Student: This site mixes greasy patches with acidic and basic side chains along a helical face. How does a binder cover the nonpolar parts without burying a charge that has no partner?

Tutor: That is the problem posed by our target, a DUF4325 domain-containing protein from Spiribacter. All the structures and binding effects we discuss are model predictions, not experimental findings.

Student: Here are the sequences, each numbered sequentially, with no antibody numbering scheme.

Target: MTSAIKPEGSDLASRATGAALRESIEQSARDDGLATVDLSGVQTLAESFADEAFGVLALRHGVDWVVEHVEFHGASEAVLTTIARVIDRRYPVEVA

Starting nanobody: EVQLVESGGGLVQAGGSLRLSCVASGITISNLLIAWYRQPPGNERDWVATIWKKFYAYADSVKGRFTVSRDNAKNTLYLQMNSLEPEDTATYYCWDRYNEIWGQGTLVTVSS

In silico complex, binder last:
Amino acid sequence: MTSAIKPEGSDLASRATGAALRESIEQSARDDGLATVDLSGVQTLAESFADEAFGVLALRHGVDWVVEHVEFHGASEAVLTTIARVIDRRYPVEVA
Amino acid sequence: EVQLVESGGGLVQAGGSLRLSCVASGITISNLLIAWYRQPPGNERDWVATIWKKFYAYADSVKGRFTVSRDNAKNTLYLQMNSLEPEDTATYYCWDRYNEIWGQGTLVTVSS
């Protein structure tokens, strides 16, 4: 009995709503072992929102935890790119 | 030095399938935000698909027909292309968004 977390609105920009999304993700992961985030209606995702929702999430739990416990559904290329960037800048990619 | 090398292109009939490879060197592919692009003859490069960790996105024109995947042991990104159509004819490139490195491209020609 797991329902997807769907952020309100198509233009996600506020740090406060980013923090609320992060807390919902953490709650679902604790309760169900998995958090499913439905991003299918999202047109714009500000880096401030993305960092608060996903960047801080990765900082608290590690990128591997995010990969194991979070699913994104319906993300556009731009949204996926933004999420990846805010997470990875806290764990920079090694350059040989 | 970071390098990306595509392979697997060729001539295929409409309705057919083809799998492209992109081999990375100098960097671990599983740590990248990496994409497939394609450039049809006489046109600009168009985005095809992106993968980051287990997450992916596809252009609407290829959704349901193309699948991106990777083999971390071989440091290789794949593009499985099914139900190919003549409009899929293009030079296909892989692109490392973080280092801004393109591969040399591999030509796919789909005949009717």
């Amino acid at each position: 009995m797991t329902s997807a977390i769907k952020p309100e609105g198509s233009d996600l920009a506020s740090r406060a709503t980013g923090a609320a999304l992060r807390e919902s993700i953490e709650q679902s992961a604790r309760d169900d072992g998995l958090a499913t985030v439905d991003l299918s209606g999202v047109q714009t995702l500000a880096e401030s929102f993305a960092d608060e929702a996903f960047g801080v999430l990765a900082l608290r739990h590690g990128v591997d935890w995010v990969v194991e416990h979070v699913e994104f559904h319906g993300a556009s290329e731009a949204v996926l790119t933004t999420i990846a960037r805010v997470i990875d800048r806290r764990y920079p990619v090694e350059v040989a | 030095e970071v390098q990306l090398v595509e392979s697997g292109g060729g001539l295929v009939q409409a309705g057919g399938s083809l799998r492209l490879s992109c081999v990375a060197s100098g960097i671990t592919i599983s740590n990248l935000l990496i994409a497939w692009y394609r450039q049809p003859p006489g046109n600009e490069r168009d985005w095809v698909a992106t993968i980051w960790k287990k997450f992916y996105a596809y252009a609407d024109s290829v959704k349901g027909r193309f699948t991106v995947s990777r083999d971390n042991a071989k440091n290789t990104l794949y593009l499985q292309m099914n139900s190919l159509e003549p409009e899929d004819t293009a030079t296909y490139y892989c692109w490392d968004r973080y280092n801004e490195i393109w591969g040399q491209g591999t030509l796919v020609t789909v005949s009717s």

Each step edits the incumbent, the best design so far. Would W52F make the binder better?

Tutor: Probably not; it looks worse. The binder's W52, in CDR2, lies against target A84, I87 and D88 and donates a hydrogen bond to D88. Phenylalanine keeps the packing but has no donor, which may leave that carboxylate poorly satisfied. Nearby binder residues also lose contacts, and tryptophan stays.

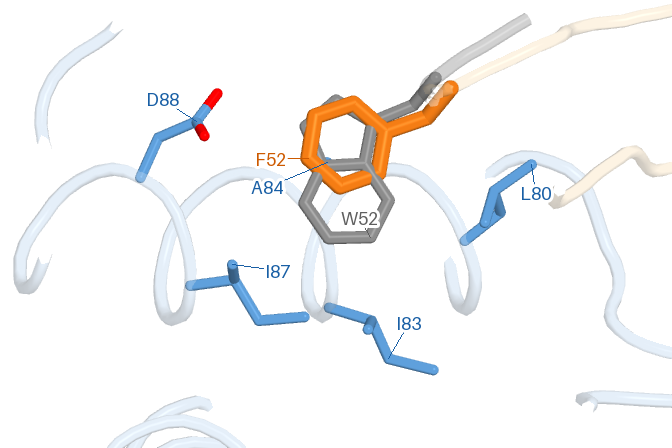
Binder edit W52F near target A84, I87 and D88, with the old side chain gray, the new one orange and target residues blue. Dashes in these pictures mark polar contacts in a single prediction; the text goes by what most predictions agree on, which may be fewer bonds.

Student: After N31V, does the binder attach better?

Tutor: No, it is predicted to attach about as before. In CDR1, the binder's N31 only grazes target D88 and V93. Valine settles against V93, but that small nonpolar contact seems to add little, so it is not kept.

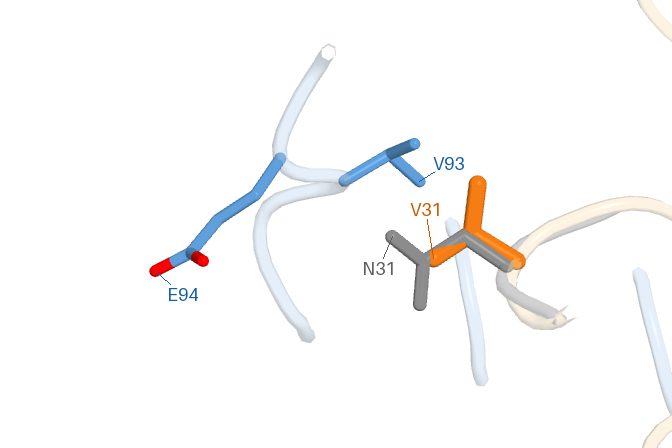
Binder edit N31V beside target V93 and E94.

Student: Does the G26F variant bind more or less avidly than the incumbent?

Tutor: About equally, by prediction. Neither glycine nor phenylalanine at this CDR1 position keeps a lasting contact with the target. A large hydrophobic ring presumably needs a surface to cover before it can help. The incumbent stands.

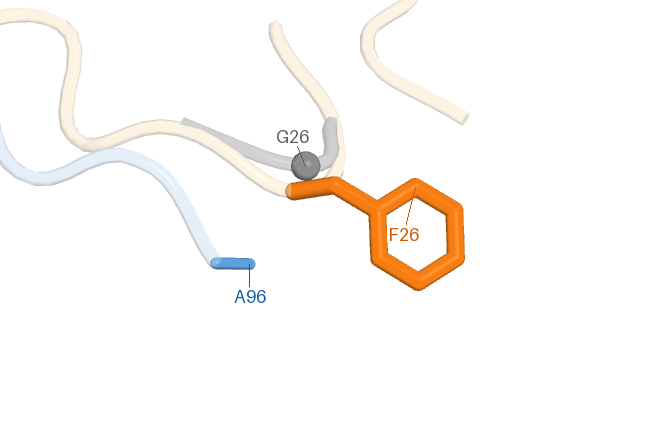
Binder edit G26F, shown with target A96.

Student: Would Y98G improve things?

Tutor: Probably not; it looks worse. The binder's Y98, in CDR3, hydrogen-bonds to target D88 and the backbone of A84, and rests against D88 and V93. Glycine gives all that up, and the binder's L33 loses touch with A84 too. Tyrosine stays.

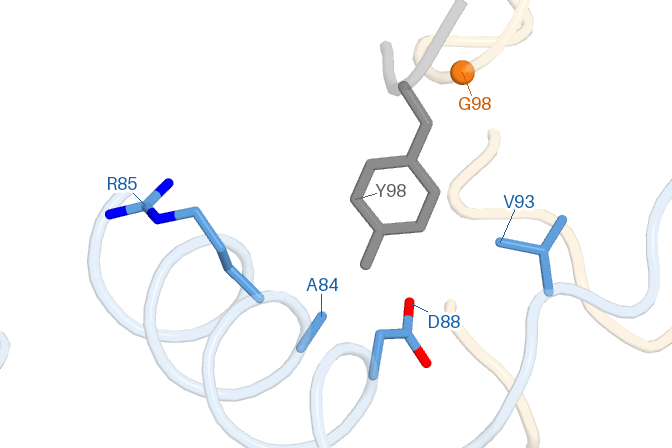
Binder edit Y98G near target A84, D88 and V93.

Student: Does the binder attach better with N31R?

Tutor: Yes, it is predicted to, and this becomes the incumbent. The new arginine only brushes target D88 and V95, so its own contacts hardly explain the gain. Elsewhere, binder T50 gains a hydrogen bond to target E77, binder K53 gains one to target Y91, and binder Y98 meets target R85, although binder K54 loses its bond to the target's V70 backbone. The benefit may come from that wider resettling.

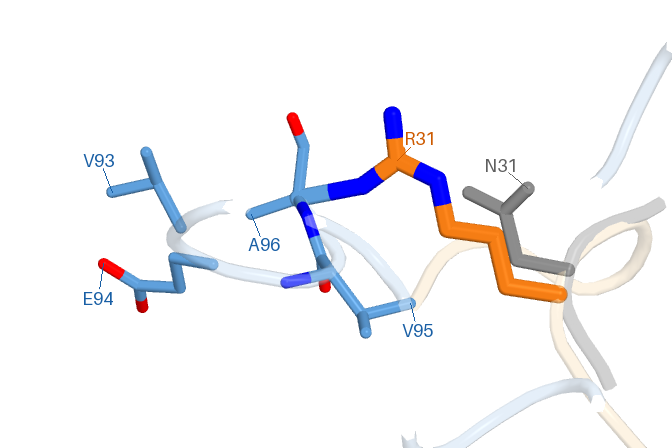
Binder edit N31R near target V93, E94 and V95.

Student: Is the K53L variant more or less avid?

Tutor: Less avid, in the model. The binder's K53, in CDR2, lays its chain against target V67 and hydrogen-bonds to Y91. Leucine touches target V63 and V67 but cannot make that bond, and binder W52 loses its contacts with D88. Binder R31 gains a salt bridge to D88, apparently too little compensation. Lysine stays.

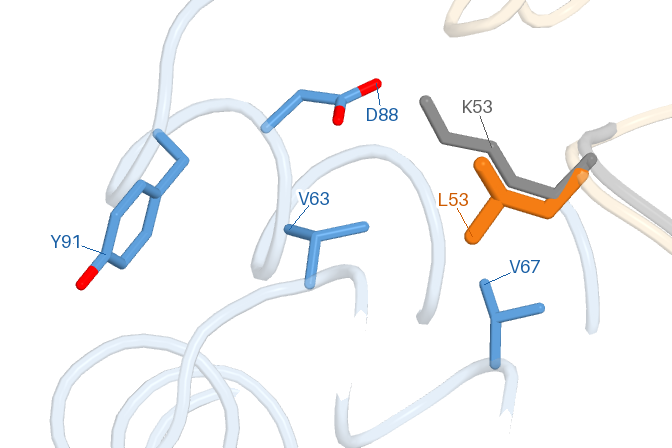
Binder edit K53L among target V63, V67, D88 and Y91.

Student: Would Y98S make a better binder?

Tutor: Probably not; it looks worse and is dropped. Serine has a hydroxyl, as tyrosine does, but seems too short to deliver it. The contacts with target A84, R85 and D88 disappear, as does the hydrogen bond from binder W52 to D88.

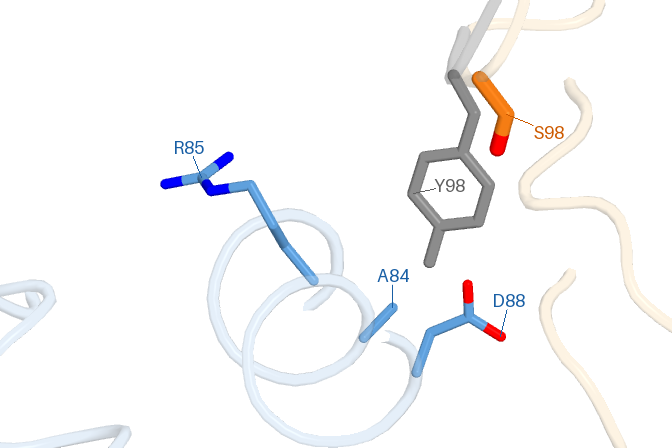
Binder edit Y98S near target A84, R85 and D88.

Student: And after Y98H, is attachment any better?

Tutor: No, it is predicted to be far weaker. Histidine offers a ring and hydrogen-bonding atoms, yet holds none of tyrosine's contacts with target A84, R85 or D88. Tyrosine's particular reach and shape seem to matter, so it stays. The contacts do not show why histidine costs more than serine.

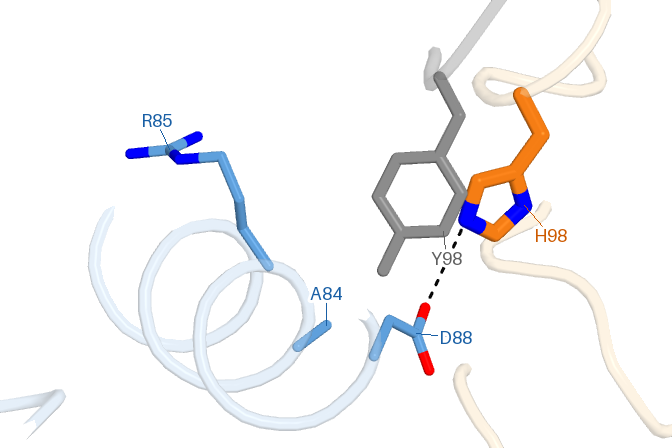
Binder edit Y98H near target A84, R85 and D88.

Student: How avidly does the L33I variant bind, compared with the incumbent?

Tutor: Far less avidly, the prediction says. The binder's L33, in CDR1, spans target T81 and A84. Isoleucine touches only A84, and the hydrogen bonds from binder T50 to E77 and binder W52 to D88 vanish. The two side chains are isomers, but isoleucine branches nearer the backbone, which may fit this helix poorly. Leucine stays.

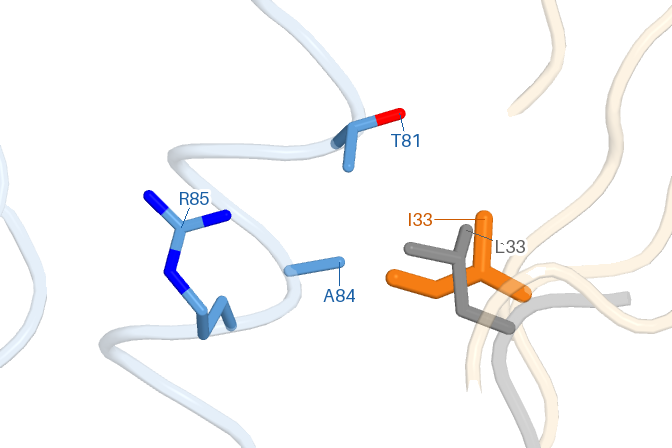
Binder edit L33I facing target T81, A84 and R85.

Student: Would R97Y make the binder better?

Tutor: Probably, yes, and it becomes the incumbent. The binder's R97, in CDR3, rests on target T81 but puts a positive charge close to target R85. Tyrosine keeps the T81 contact, hydrogen-bonds to E77, and bonds to R85 through its own backbone. Binder Y37, in the framework, also replaces T50 as a partner for E77. Relief of repulsion and the new bonds plausibly both contribute.

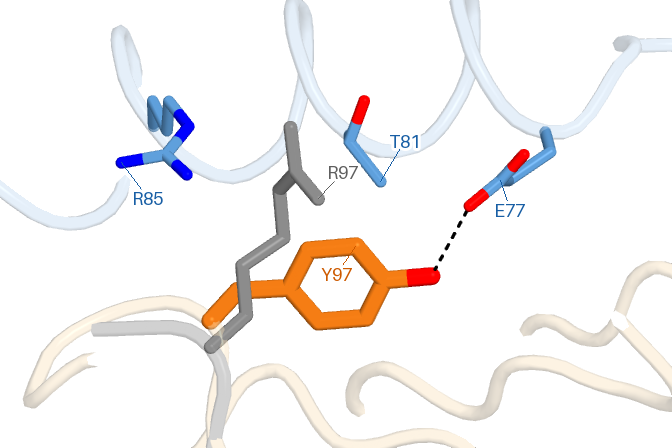
Binder edit R97Y beside target E77, T81 and R85.

Student: On this new incumbent, does W52F improve attachment?

Tutor: No, predicted attachment falls, so it is dropped. Phenylalanine again covers target A84, I87 and D88 without the hydrogen bond to D88, and binder Y98 again loses its bond to the A84 backbone. Seeing this in two backgrounds strengthens the case for a donor here.

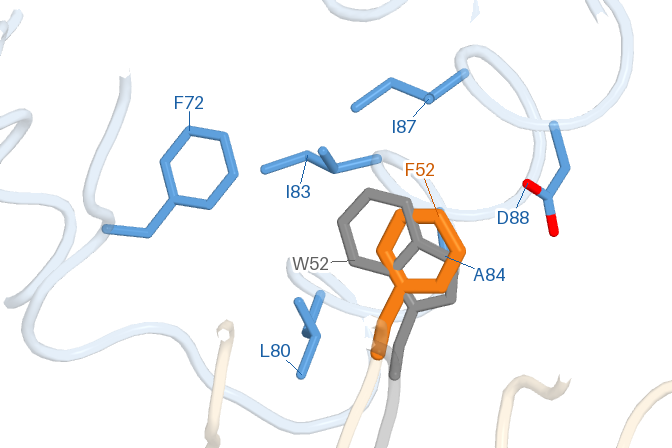
Binder edit W52F near target F72, A84, I87 and D88.

Student: Is the L33T variant more or less avid?

Tutor: Less avid, as modelled, so leucine stays. Where leucine sits firmly on target T81 and A84, threonine merely skims them and D88. Binder R31 and K53 also lose target Y91. Like isoleucine, threonine branches early, consistent with a need for leucine's shape, though the contacts leave its smaller penalty unexplained.

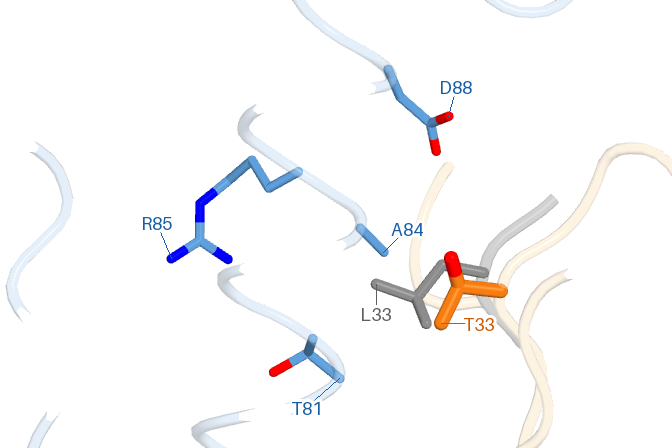
Binder edit L33T facing target T81, A84 and D88.

Student: Would Y97D be an improvement?

Tutor: Probably not; it looks worse. Aspartate forms a salt bridge with target R85 but gives up the E77 hydrogen bond and the T81 packing, and the binder's contacts with target Y91 go too. Pairing one charge apparently cannot replace a ring that reaches along the helix. Tyrosine stays.

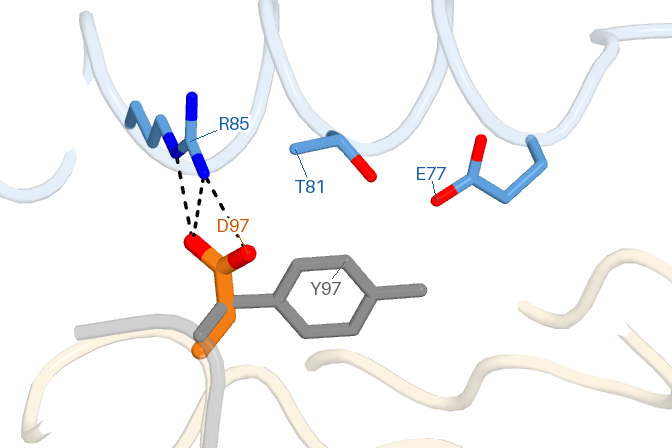
Binder edit Y97D beside target E77, T81 and R85.

Student: After K53T, does the binder hold on better?

Tutor: No, it is expected to hold less well. Threonine still touches target V67 but loses lysine's packing and hydrogen bond with Y91. As with leucine here, binder R31 pairs with target D88 without rescuing the design. Both results suggest that a long chain with a polar tip suits this spot, and lysine stays.

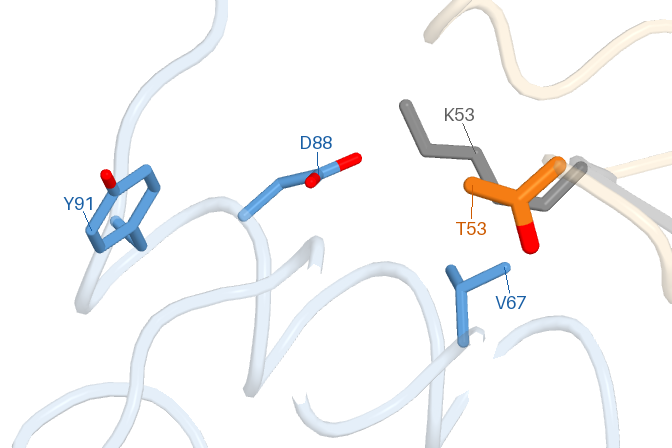
Binder edit K53T near target V67, D88 and Y91.

Student: Does the W52Y variant bind more or less avidly?

Tutor: About equally, by prediction, so tryptophan remains. Tyrosine preserves both the packing on target A84, I87 and D88 and the hydrogen bond to D88. It differs from phenylalanine only by a hydroxyl, which points to the donor as the useful feature. Binder Y98 loses its A84 backbone bond here too, so that loss alone is unlikely to explain phenylalanine's result.

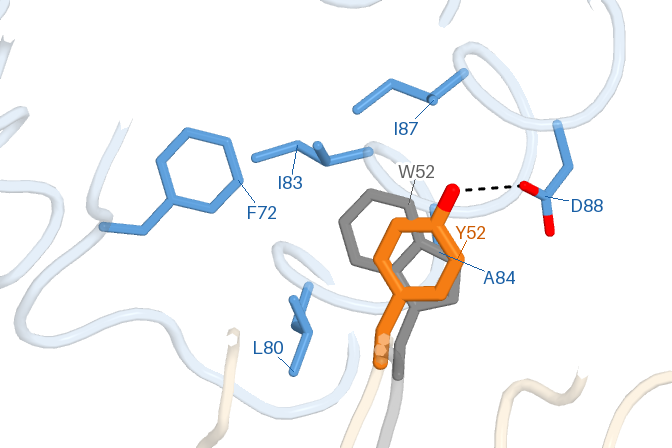
Binder edit W52Y near target A84, I87 and D88.

Student: Would Y97G help?

Tutor: Probably not; it looks far worse and is dropped. Glycine keeps the backbone hydrogen bond to target R85 but loses E77 and T81, while the binder's contacts with target Y91 lapse. Avoiding a positive charge beside R85 thus seems insufficient without a side chain that engages the helix.

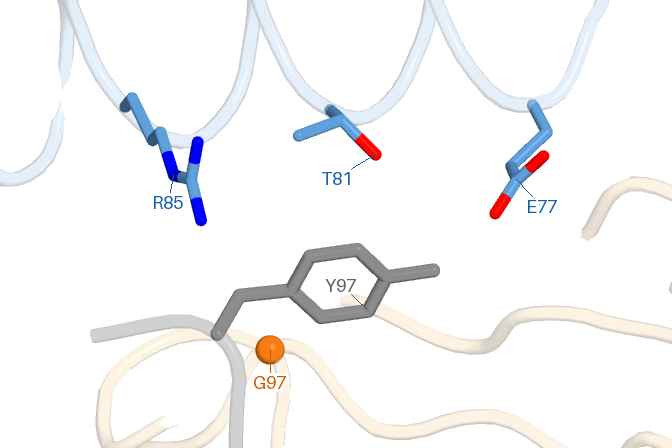
Binder edit Y97G beside target E77, T81 and R85.

Student: Does R31Y make the binder attach better?

Tutor: No, about as before in the model, so arginine stays. In the incumbent, binder R31 now leans on target Y91 and forms a salt bridge with E94. Tyrosine trades those for packing on V93, and binder K53 loses Y91 as well. So neither that salt bridge nor the Y91 contacts look indispensable, which tempers our explanation for lysine.

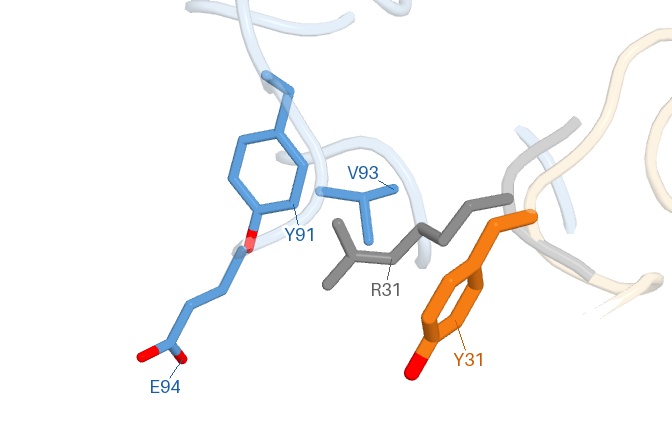
Binder edit R31Y near target Y91, V93 and E94.

Student: Is the Y97W variant more or less avid than the incumbent?

Tutor: Less avid, according to the prediction, and it is not kept. Tryptophan still covers target T81 but loses the hydrogen bonds to E77 and R85, and the binder's contacts with target Y91 fade. An aromatic ring alone seems inadequate; tyrosine probably places its donor where E77 can accept it.

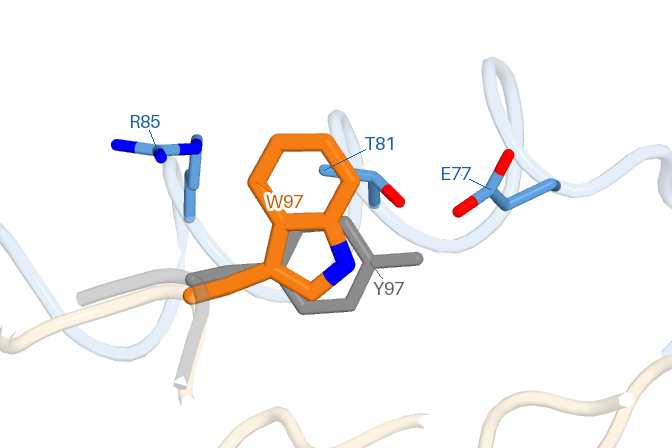
Binder edit Y97W beside target E77, T81 and R85.

Student: Which design comes out best overall?

Tutor: The one carrying N31R and R97Y. It is predicted to bind far better than the starting nanobody, though confidence in its modelled interface is only moderate.

Final design: EVQLVESGGGLVQAGGSLRLSCVASGITISRLLIAWYRQPPGNERDWVATIWKKFYAYADSVKGRFTVSRDNAKNTLYLQMNSLEPEDTATYYCWDYYNEIWGQGTLVTVSS

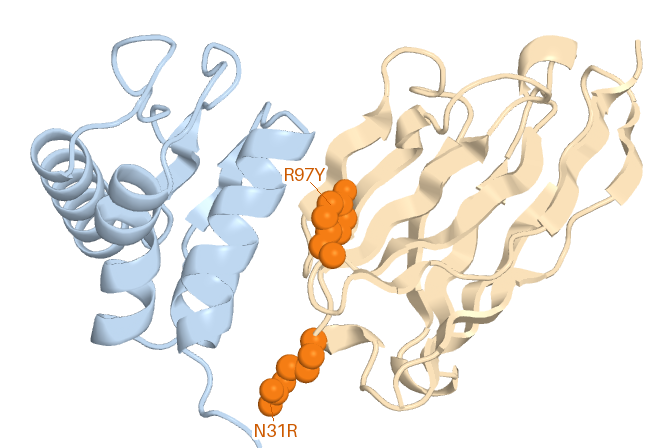
The whole final complex, with the target pale blue, the binder pale orange and the side chains that differ from the start as orange spheres.

Student: What does this target want from a binder, then?

Tutor: The predictions favor side chains that cover its helix from E77 to D88 while offering hydrogen bonds to those two acids. That means tyrosine at binder 97 for target E77 and T81, tyrosine at binder 98 for target A84, R85 and D88, and tryptophan or tyrosine at binder 52 for target A84, I87 and D88. Leucine at binder 33 fits over target T81 and A84.

Around that core, they favor lysine at binder 53, between target V67 and Y91, and a large residue, arginine or tyrosine, at binder 31. The binder's Y37, W47, T50, K54 and F55 also make contact, but no step tests them.

The predictions argue against a ring without a donor at binder 52, early branching at 33, shorter side chains at 53, 97 or 98, and tryptophan or a positive charge at 97, next to target R85. Bulk that touches nothing, as at binder 26, brings no predicted gain.